# Side-chain swaps in a minibinder against HigA

The target is a bacterial HigA family addiction module antidote protein: MSIPNIHKREIPPTHPGEMLREDFMPDYHLPPTSLASALGVSRQTVHDLLKEKRAVTPLMALRLSRLFGNSPEFWSRAQQSRNLWESERQYFNDLDHIHPLTPQY

The starting design is a 63-residue minibinder: PPPGFKHKVYMLIDEYLQENDGELTEEDIEEFLEEVRQLAKDHGVKLSDELLDRFEYMFIIIV

In silico complex, binder last:
Amino acid sequence: MSIPNIHKREIPPTHPGEMLREDFMPDYHLPPTSLASALGVSRQTVHDLLKEKRAVTPLMALRLSRLFGNSPEFWSRAQQSRNLWESERQYFNDLDHIHPLTPQY
Amino acid sequence: PPPGFKHKVYMLIDEYLQENDGELTEEDIEEFLEEVRQLAKDHGVKLSDELLDRFEYMFIIIV
Repeated sequence: MSIPNIHKREIPPTHPGEMLREDFMPDYHLPPTSLASALGVSRQTVHDLLKEKRAVTPLMALRLSRLFGNSPEFWSRAQQSRNLWESERQYFNDLDHIHPLTPQY
Repeated sequence: PPPGFKHKVYMLIDEYLQENDGELTEEDIEEFLEEVRQLAKDHGVKLSDELLDRFEYMFIIIV
């Protein structure tokens, strides 16, 4: 299976909040209030995360890692991929003025 | 409680992330997808093309 050409594509990377809401929490039948208790954070913090209004910080990545067993890097990479995609789309015109250096051999 | 099928797929993605030295290849992707198919068989999960494509995409963006 070839790598799809996803550079500059319309498909947004999955937000960590979506992964939690759609994939992790259902596997454990874990409602938001139980997630907040398990992570040791406020219910508002969980609400904002699941609504994708709050980014996964390094501390949150560590909390999620302890709870679900993934590495903190798993959560941080997912968040960074989403952030890069959003920034590239938001700042496309600014970035379009920057051109790669081409080595002369 | 033990993790379900989807959580195990995400654990597999994490294993590749931890072992990857920073370069993702088409071979890595094909190996990952075959492992996902095997996990689905082991758990008795019917693996739709849509679900497999979703896991492939998440593998690419995370690893």

The binder's first helix lies across target Phe24, Tyr28 and Phe74 and hydrogen-bonds to target Asp23 and Ser71. Its third helix reaches from the target's Ile11–Thr14 loop to target Arg77 and Ser81. All structures and binding effects here are computed, and none has been tested experimentally.

Each trial makes two swaps in the incumbent, the best binder so far. The swaps carry forward only if the variant replaces it.

## Trial 1: Asp14→Leu and Ile62→Glu

Binder Asp14 hydrogen-bonds to target Ser71, while binder Ile62 rests against target Phe74 and Ala78. Predicted binding strength for the variant is far lower than for the incumbent. No reliable pose emerges, so lost hydrogen bonds and a charge on a nonpolar patch are only possible causes.

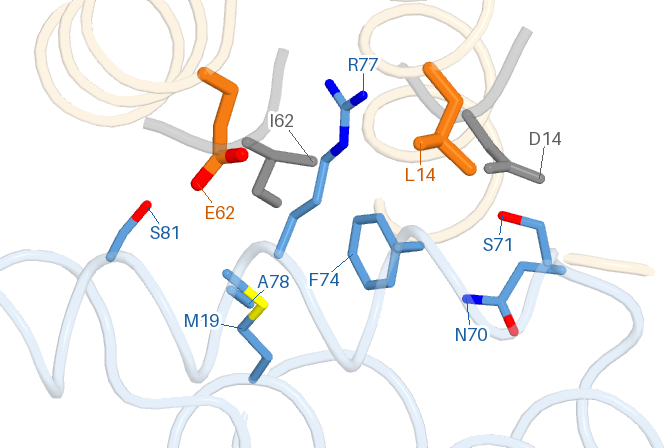
Ile62→Glu and Asp14→Leu near target Ser71, Phe74 and Ala78, with old side chains gray, new ones orange and target residues blue. Only one of the repeated predictions is pictured each time, with dashes for its possible hydrogen bonds; the discussion ignores those that don't recur across predictions.

## Trial 2: Tyr57→His and Ile61→Ala

Binder Tyr57 touches target Ile11 and Pro13, and binder Ile61 touches target Pro13 and Ser81. Modeled binding rises, and this variant becomes the incumbent. His57 still meets target Ile11, Ala61 keeps a backbone hydrogen bond to target Ser81, and binder Arg54 gains a salt bridge to target Glu18. Smaller side chains may let the helix settle better, though neither swap is tested alone.

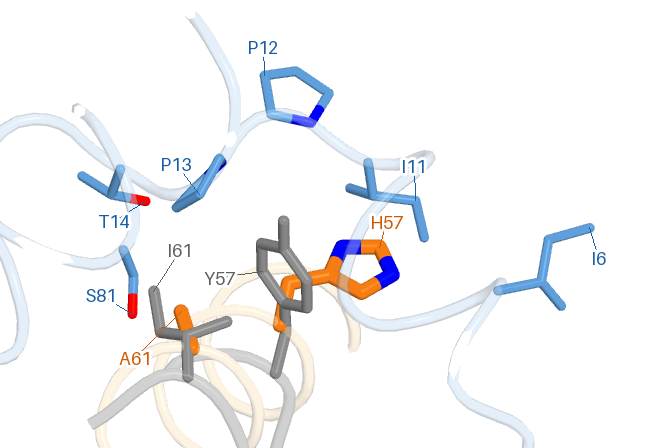
Tyr57→His and Ile61→Ala near target Ile11, Pro13 and Ser81.

## Trial 3: Leu17→Asp and Thr25→Ile

Binder Leu17 lies against target Glu73 and Arg77; binder Thr25 has no lasting contact. The model suggests that these swaps greatly hinder recognition. Asp17 forms a salt bridge with target Arg77, but binder Ile13 loses target Phe74. The new charge pair apparently cannot repay the lost nonpolar packing.

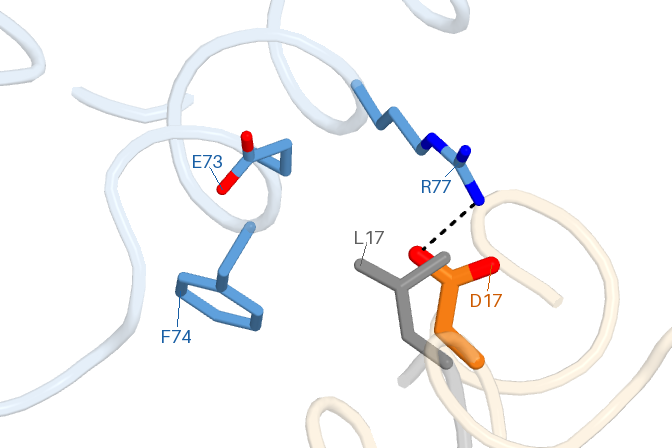
Leu17→Asp beside target Glu73, Phe74 and Arg77.

## Trial 4: Pro3→Glu and Gln18→Glu

Binder Pro3 grazes target Tyr28, and binder Gln18 hydrogen-bonds to target Ser71. The computed outcome is negative for binding. Binder Glu3 finds no partner, and binder Glu18 touches Ser71 without the bond. Unlike glutamine, a glutamate side chain cannot donate a hydrogen bond, and nearby target Glu73 may repel it.

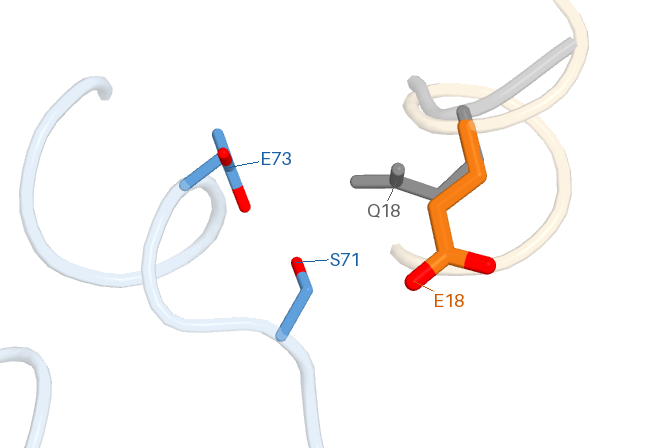
Gln18→Glu beside target Ser71 and Glu73.

## Trial 5: Leu17→Pro and Val63→Glu

Binder Leu17 contacts target Glu73 and Arg77, and the backbone of binder Val63 bonds to that same arginine. This form is predicted to grip far less tightly. Neither new residue holds a contact, and binder Gln18 loses its bond to target Ser71. Proline lacks the backbone hydrogen a helix needs and may distort the first helix.

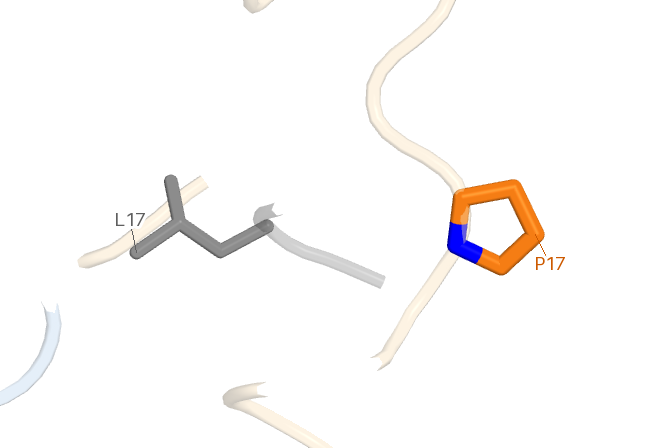
Leu17→Pro, with the old binder laid onto the new pose and no target residue close enough to draw.

## Trial 6: Asp14→Ser and Ile29→Glu

Binder Asp14 bonds to both backbone and side chain of target Ser71; binder Ile29 now lacks a stable contact. Predicted binding strength falls below the incumbent's. Ser14 keeps both bonds, but binder Gln18 loses its own to Ser71, and binder Lys6 loses its salt bridge to target Asp23. Aspartate may position the whole helix better.

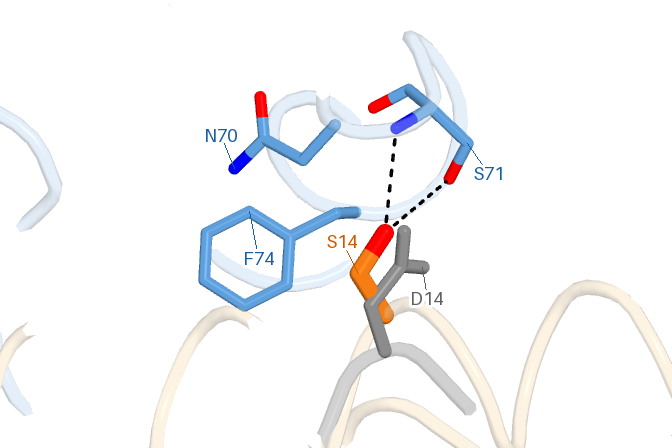
Asp14→Ser beside target Asn70, Ser71 and Phe74.

## Trial 7: Gln18→Thr and Met58→His

Binder Gln18 bonds to target Ser71, and binder Met58 leans on target Thr14. Binding drops, according to the model. Thr18 only brushes Ser71, His58 adds a hydrogen bond to Thr14, and binder Arg54 parts from target Glu18. Threonine is probably too short, and position 58 may prefer a nonpolar side chain.

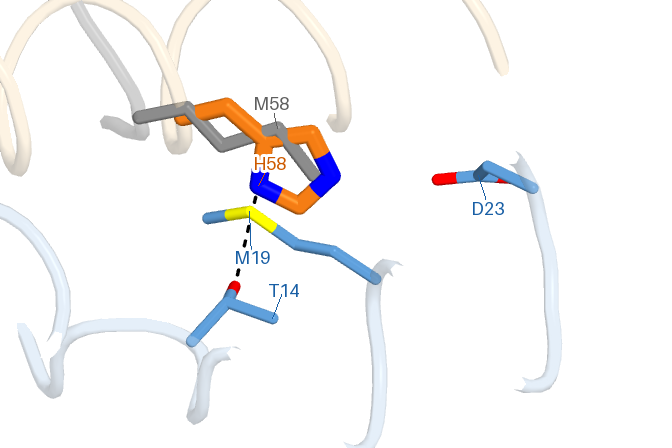
Met58→His beside target Thr14, Met19 and Asp23.

## Trial 8: His7→Lys and Ile62→Glu

Binder His7 nestles against target Phe24 and Tyr28 and bonds to the target's Phe68 backbone; binder Ile62 covers target Phe74 and Ala78. The model suggests that recognition suffers badly. Lys7 retains only Tyr28, while Glu62 keeps the old contacts. Losing the ring's fit and pressing a charge against nonpolar surface are both plausible costs.

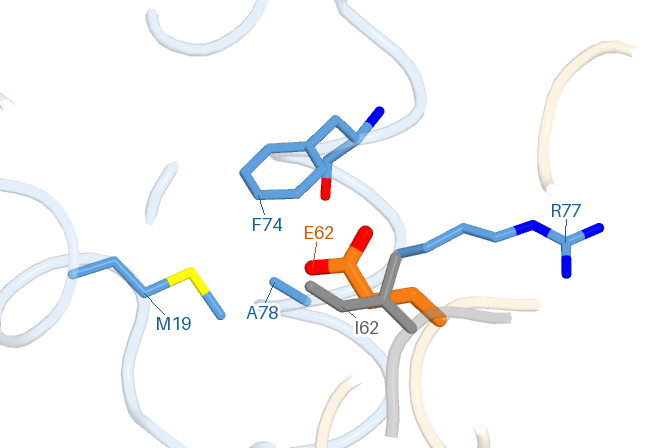
Ile62→Glu beside target Phe74, Arg77 and Ala78.

## Trial 9: Ile13→Thr and Leu17→Val

Binder Ile13 touches target Phe74, and binder Leu17 touches target Glu73 and Arg77. The computed effect on binding is negative. The pose shifts, with Thr13 still on Phe74 but Val17 scarcely reaching the target. Both replacements are smaller and less suited to helices, which may loosen this patch.

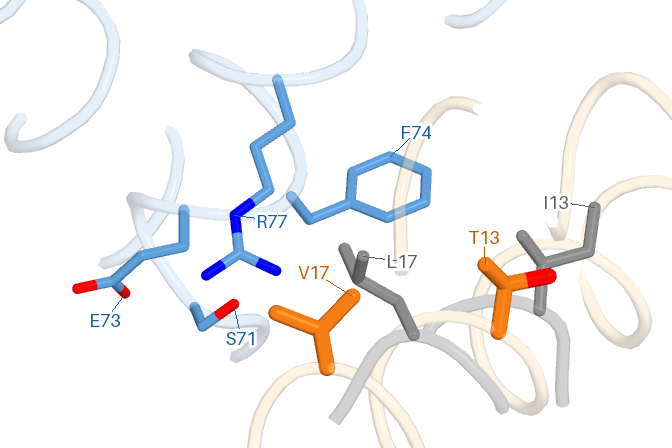
Leu17→Val and Ile13→Thr near target Glu73, Phe74 and Arg77.

## Trial 10: Lys6→Tyr and Val63→Lys

Binder Lys6 forms a salt bridge with target Asp23, and binder Val63 bonds through its backbone to target Arg77. This form is expected to grip much less tightly. Its placement is too uncertain for contacts to explain the loss.

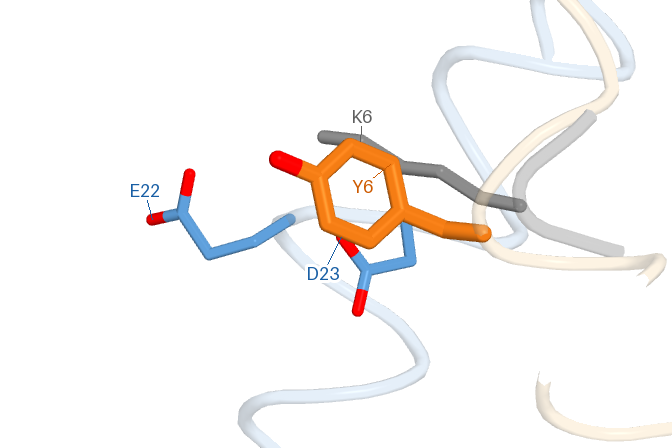
Lys6→Tyr beside target Glu22 and Asp23.

## Trial 11: Asp53→Glu and Arg54→Lys

Binder Asp53 has no regular partner on the target, while binder Arg54 pairs with target Glu18. Predicted binding strength is about level with the incumbent, which stays. Glu53 remains free, and Lys54 pairs with target Asp23 instead. Both charges are preserved, and one salt bridge seems to substitute for the other.

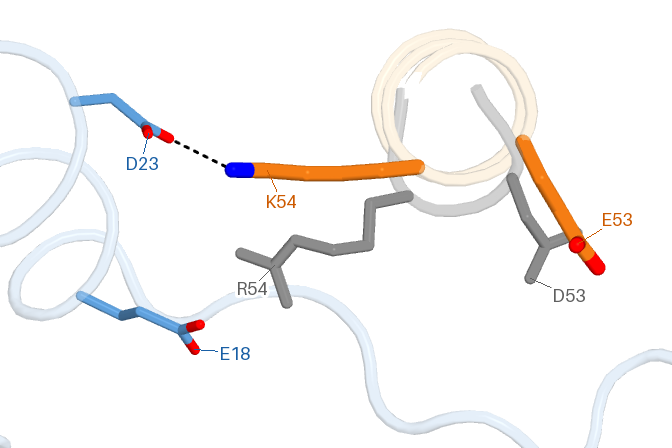
Arg54→Lys and Asp53→Glu with target Glu18 and Asp23.

## Trial 12: Glu26→Asn and Val63→Glu

Binder Glu26 skims target Ile3, and binder Val63 makes its backbone bond to target Arg77. Modeled binding drops sharply. Neither replacement engages the target, and the pose shifts, costing binder Leu17, Met58 and Ala61 contacts. Val63→Glu recurs from trial 5, hinting that extra charge at the chain's end unsettles the interface.

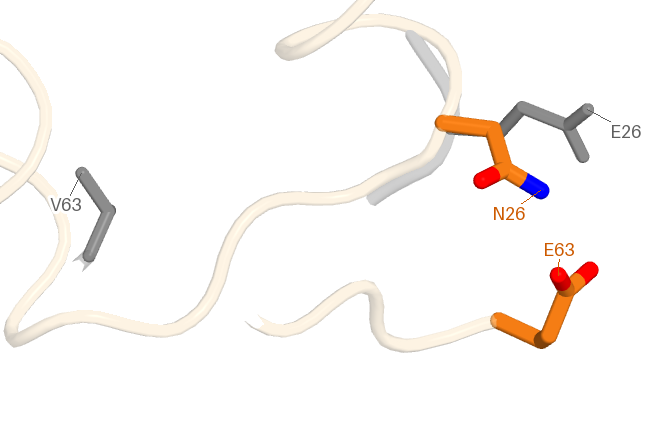
Val63→Glu and Glu26→Asn, with the old binder laid onto the new pose and no target residue near enough to draw.

## Trial 13: Met11→Thr and Glu26→Gly

Binder Met11 lies over target Gly69 and Asn70, while binder Glu26 hardly reaches target Ile3. The model suggests that the pair hinders recognition. Neither new residue keeps a contact, and binder Arg54 loses target Glu18. Threonine probably cannot span the gap to the loop, and glycine may weaken the second helix.

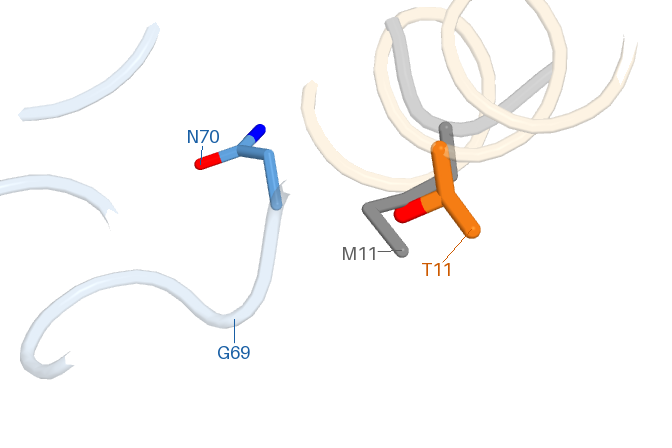
Met11→Thr beside target Gly69 and Asn70.

## Trial 14: Lys6→Met and Asp14→Phe

Binder Lys6 pairs with target Asp23, and binder Asp14 bonds to target Ser71. The computed outcome is strongly negative for binding, with no dependable pose to inspect. As in trial 1, a bulky nonpolar residue at position 14 may leave the polar groups of Ser71 unsatisfied.

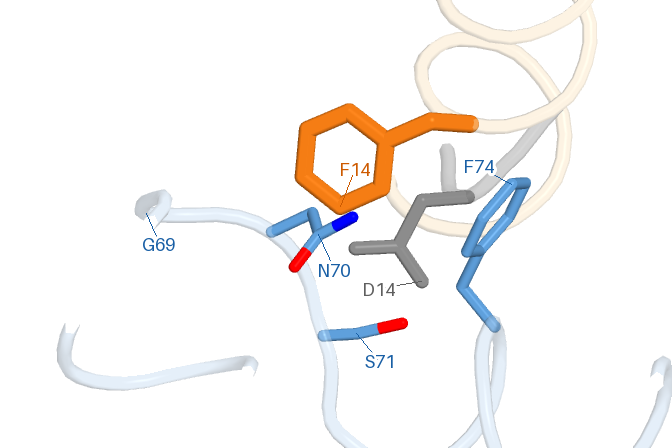
Asp14→Phe near target Asn70, Ser71 and Phe74.

## Trial 15: Gly4→Pro and Met58→Ile

Binder Gly4 grazes target Asp27, and binder Met58 rests on target Thr14. This form is predicted to grip far more tightly and becomes the incumbent. Pro4 sits against target Asp27 and Tyr28, while Ile58 reaches target Met19 as well as Thr14. A stiffer loop and fuller nonpolar packing could each contribute. Binder Val63 loses its bond to target Arg77, so that bond appears dispensable.

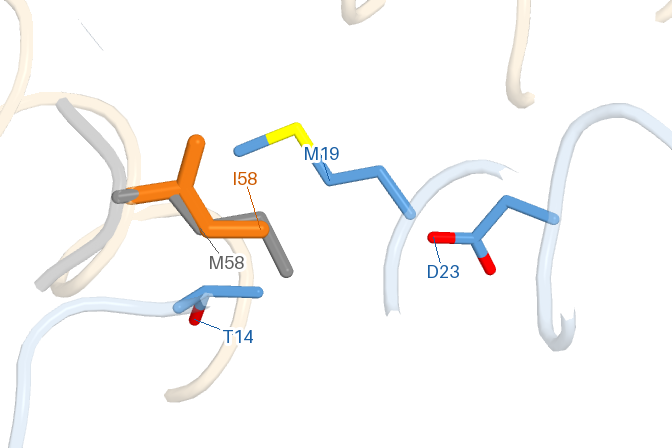
Met58→Ile beside target Thr14, Met19 and Asp23.

## Trial 16: Lys6→His and Lys8→Ser

Binder Lys6 has its salt bridge to target Asp23; binder Lys8 makes no sustained contact. Modeled binding rises, giving a new incumbent. His6 still touches Asp23 and hydrogen-bonds to target Asp27, as does the backbone of binder His7, while Ser8 stays free. The new bonds may outweigh the lost salt bridge, although Ser8 could help indirectly.

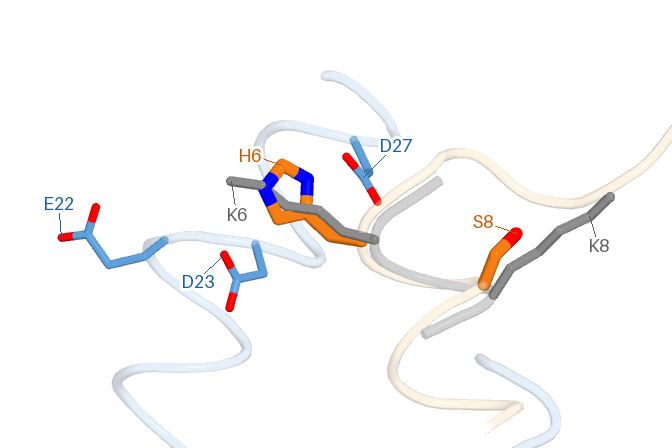
Lys6→His and Lys8→Ser with target Glu22, Asp23 and Asp27.

## Trial 17: Ile29→Val and Ser48→Thr

Binder Ile29 just brushes target Ile3, and binder Ser48 has no stable contact. Predicted binding strength roughly matches that of the incumbent, which is retained. Neither replacement engages the target, probably explaining why these mild swaps matter little.

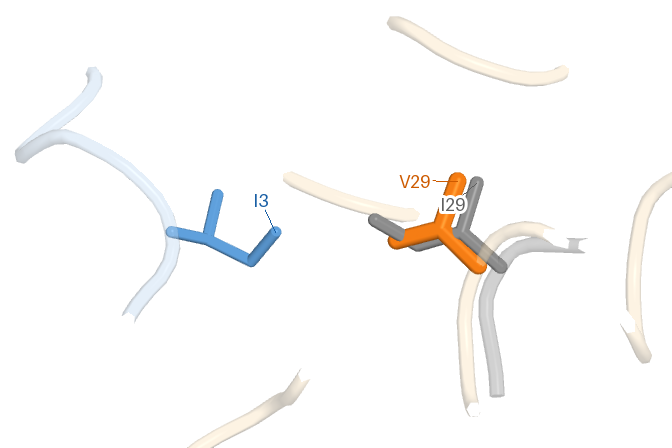
Ile29→Val near target Ile3.

## Trial 18: Asp28→Leu and Arg54→Lys

Binder Asp28 lacks a target partner, while binder Arg54 now bridges target Glu18 and Asp23. The model suggests that recognition is essentially unaffected, so the incumbent stands. Leu28 stays free, and Lys54 pairs with Asp23 alone. As in trial 11, either positive side chain seems adequate.

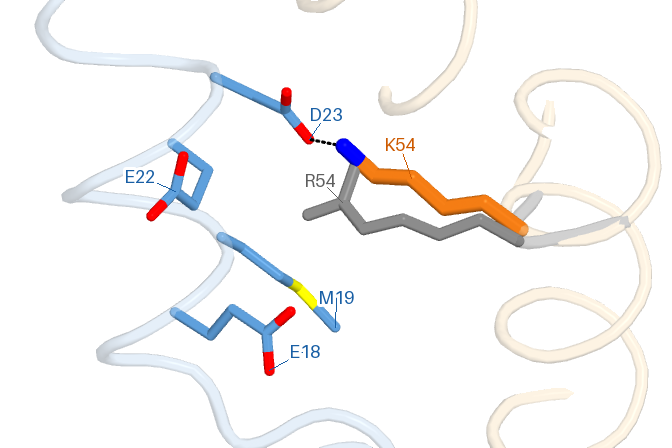
Arg54→Lys near target Glu18, Glu22 and Asp23.

## The resulting design

The best design comes from trial 16 and is predicted to bind far better than the start. It carries Gly4→Pro, Lys6→His, Lys8→Ser, Tyr57→His, Met58→Ile and Ile61→Ala.

Its sequence is: PPPPFHHSVYMLIDEYLQENDGELTEEDIEEFLEEVRQLAKDHGVKLSDELLDRFEHIFIAIV

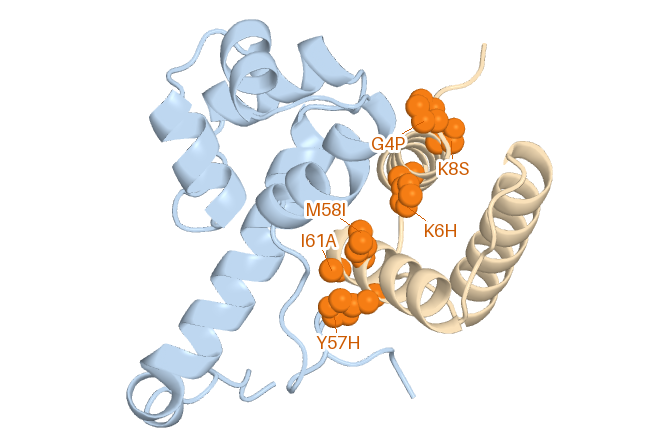
The whole final complex, with the target pale blue, the binder pale orange and side chains that differ from the start as orange spheres.

## What this target wants from a binder

Because every swap comes paired, preferences at single positions are inferences. The predictions favor nonpolar cover around target Phe74, supplied by binder Ile13, Leu17 and Ile62 alongside the untested Tyr10. Next to it, they favor binder Asp14 and Gln18 as hydrogen-bond partners for target Ser71, and a long side chain such as binder Met11 over target Gly69 and Asn70.

Around target Asp27 and Tyr28, the favored binder residues are a rigid Pro4 and the hydrogen-bonding rings of His6 and His7. On the binder's third helix, the predictions favor nonpolar Ile58 and the smaller His57 and Ala61, and accept either arginine or lysine at position 54, facing the target's acidic residues.

They disfavor binders with bulky nonpolar groups at 14, proline at 17, shorter side chains at 11, 14, 17 or 18, glutamate at 18 or 62, or a charged side chain at 63. A new salt bridge or hydrogen bond does not guarantee better predicted binding, so weigh it against what the rest of the interface loses.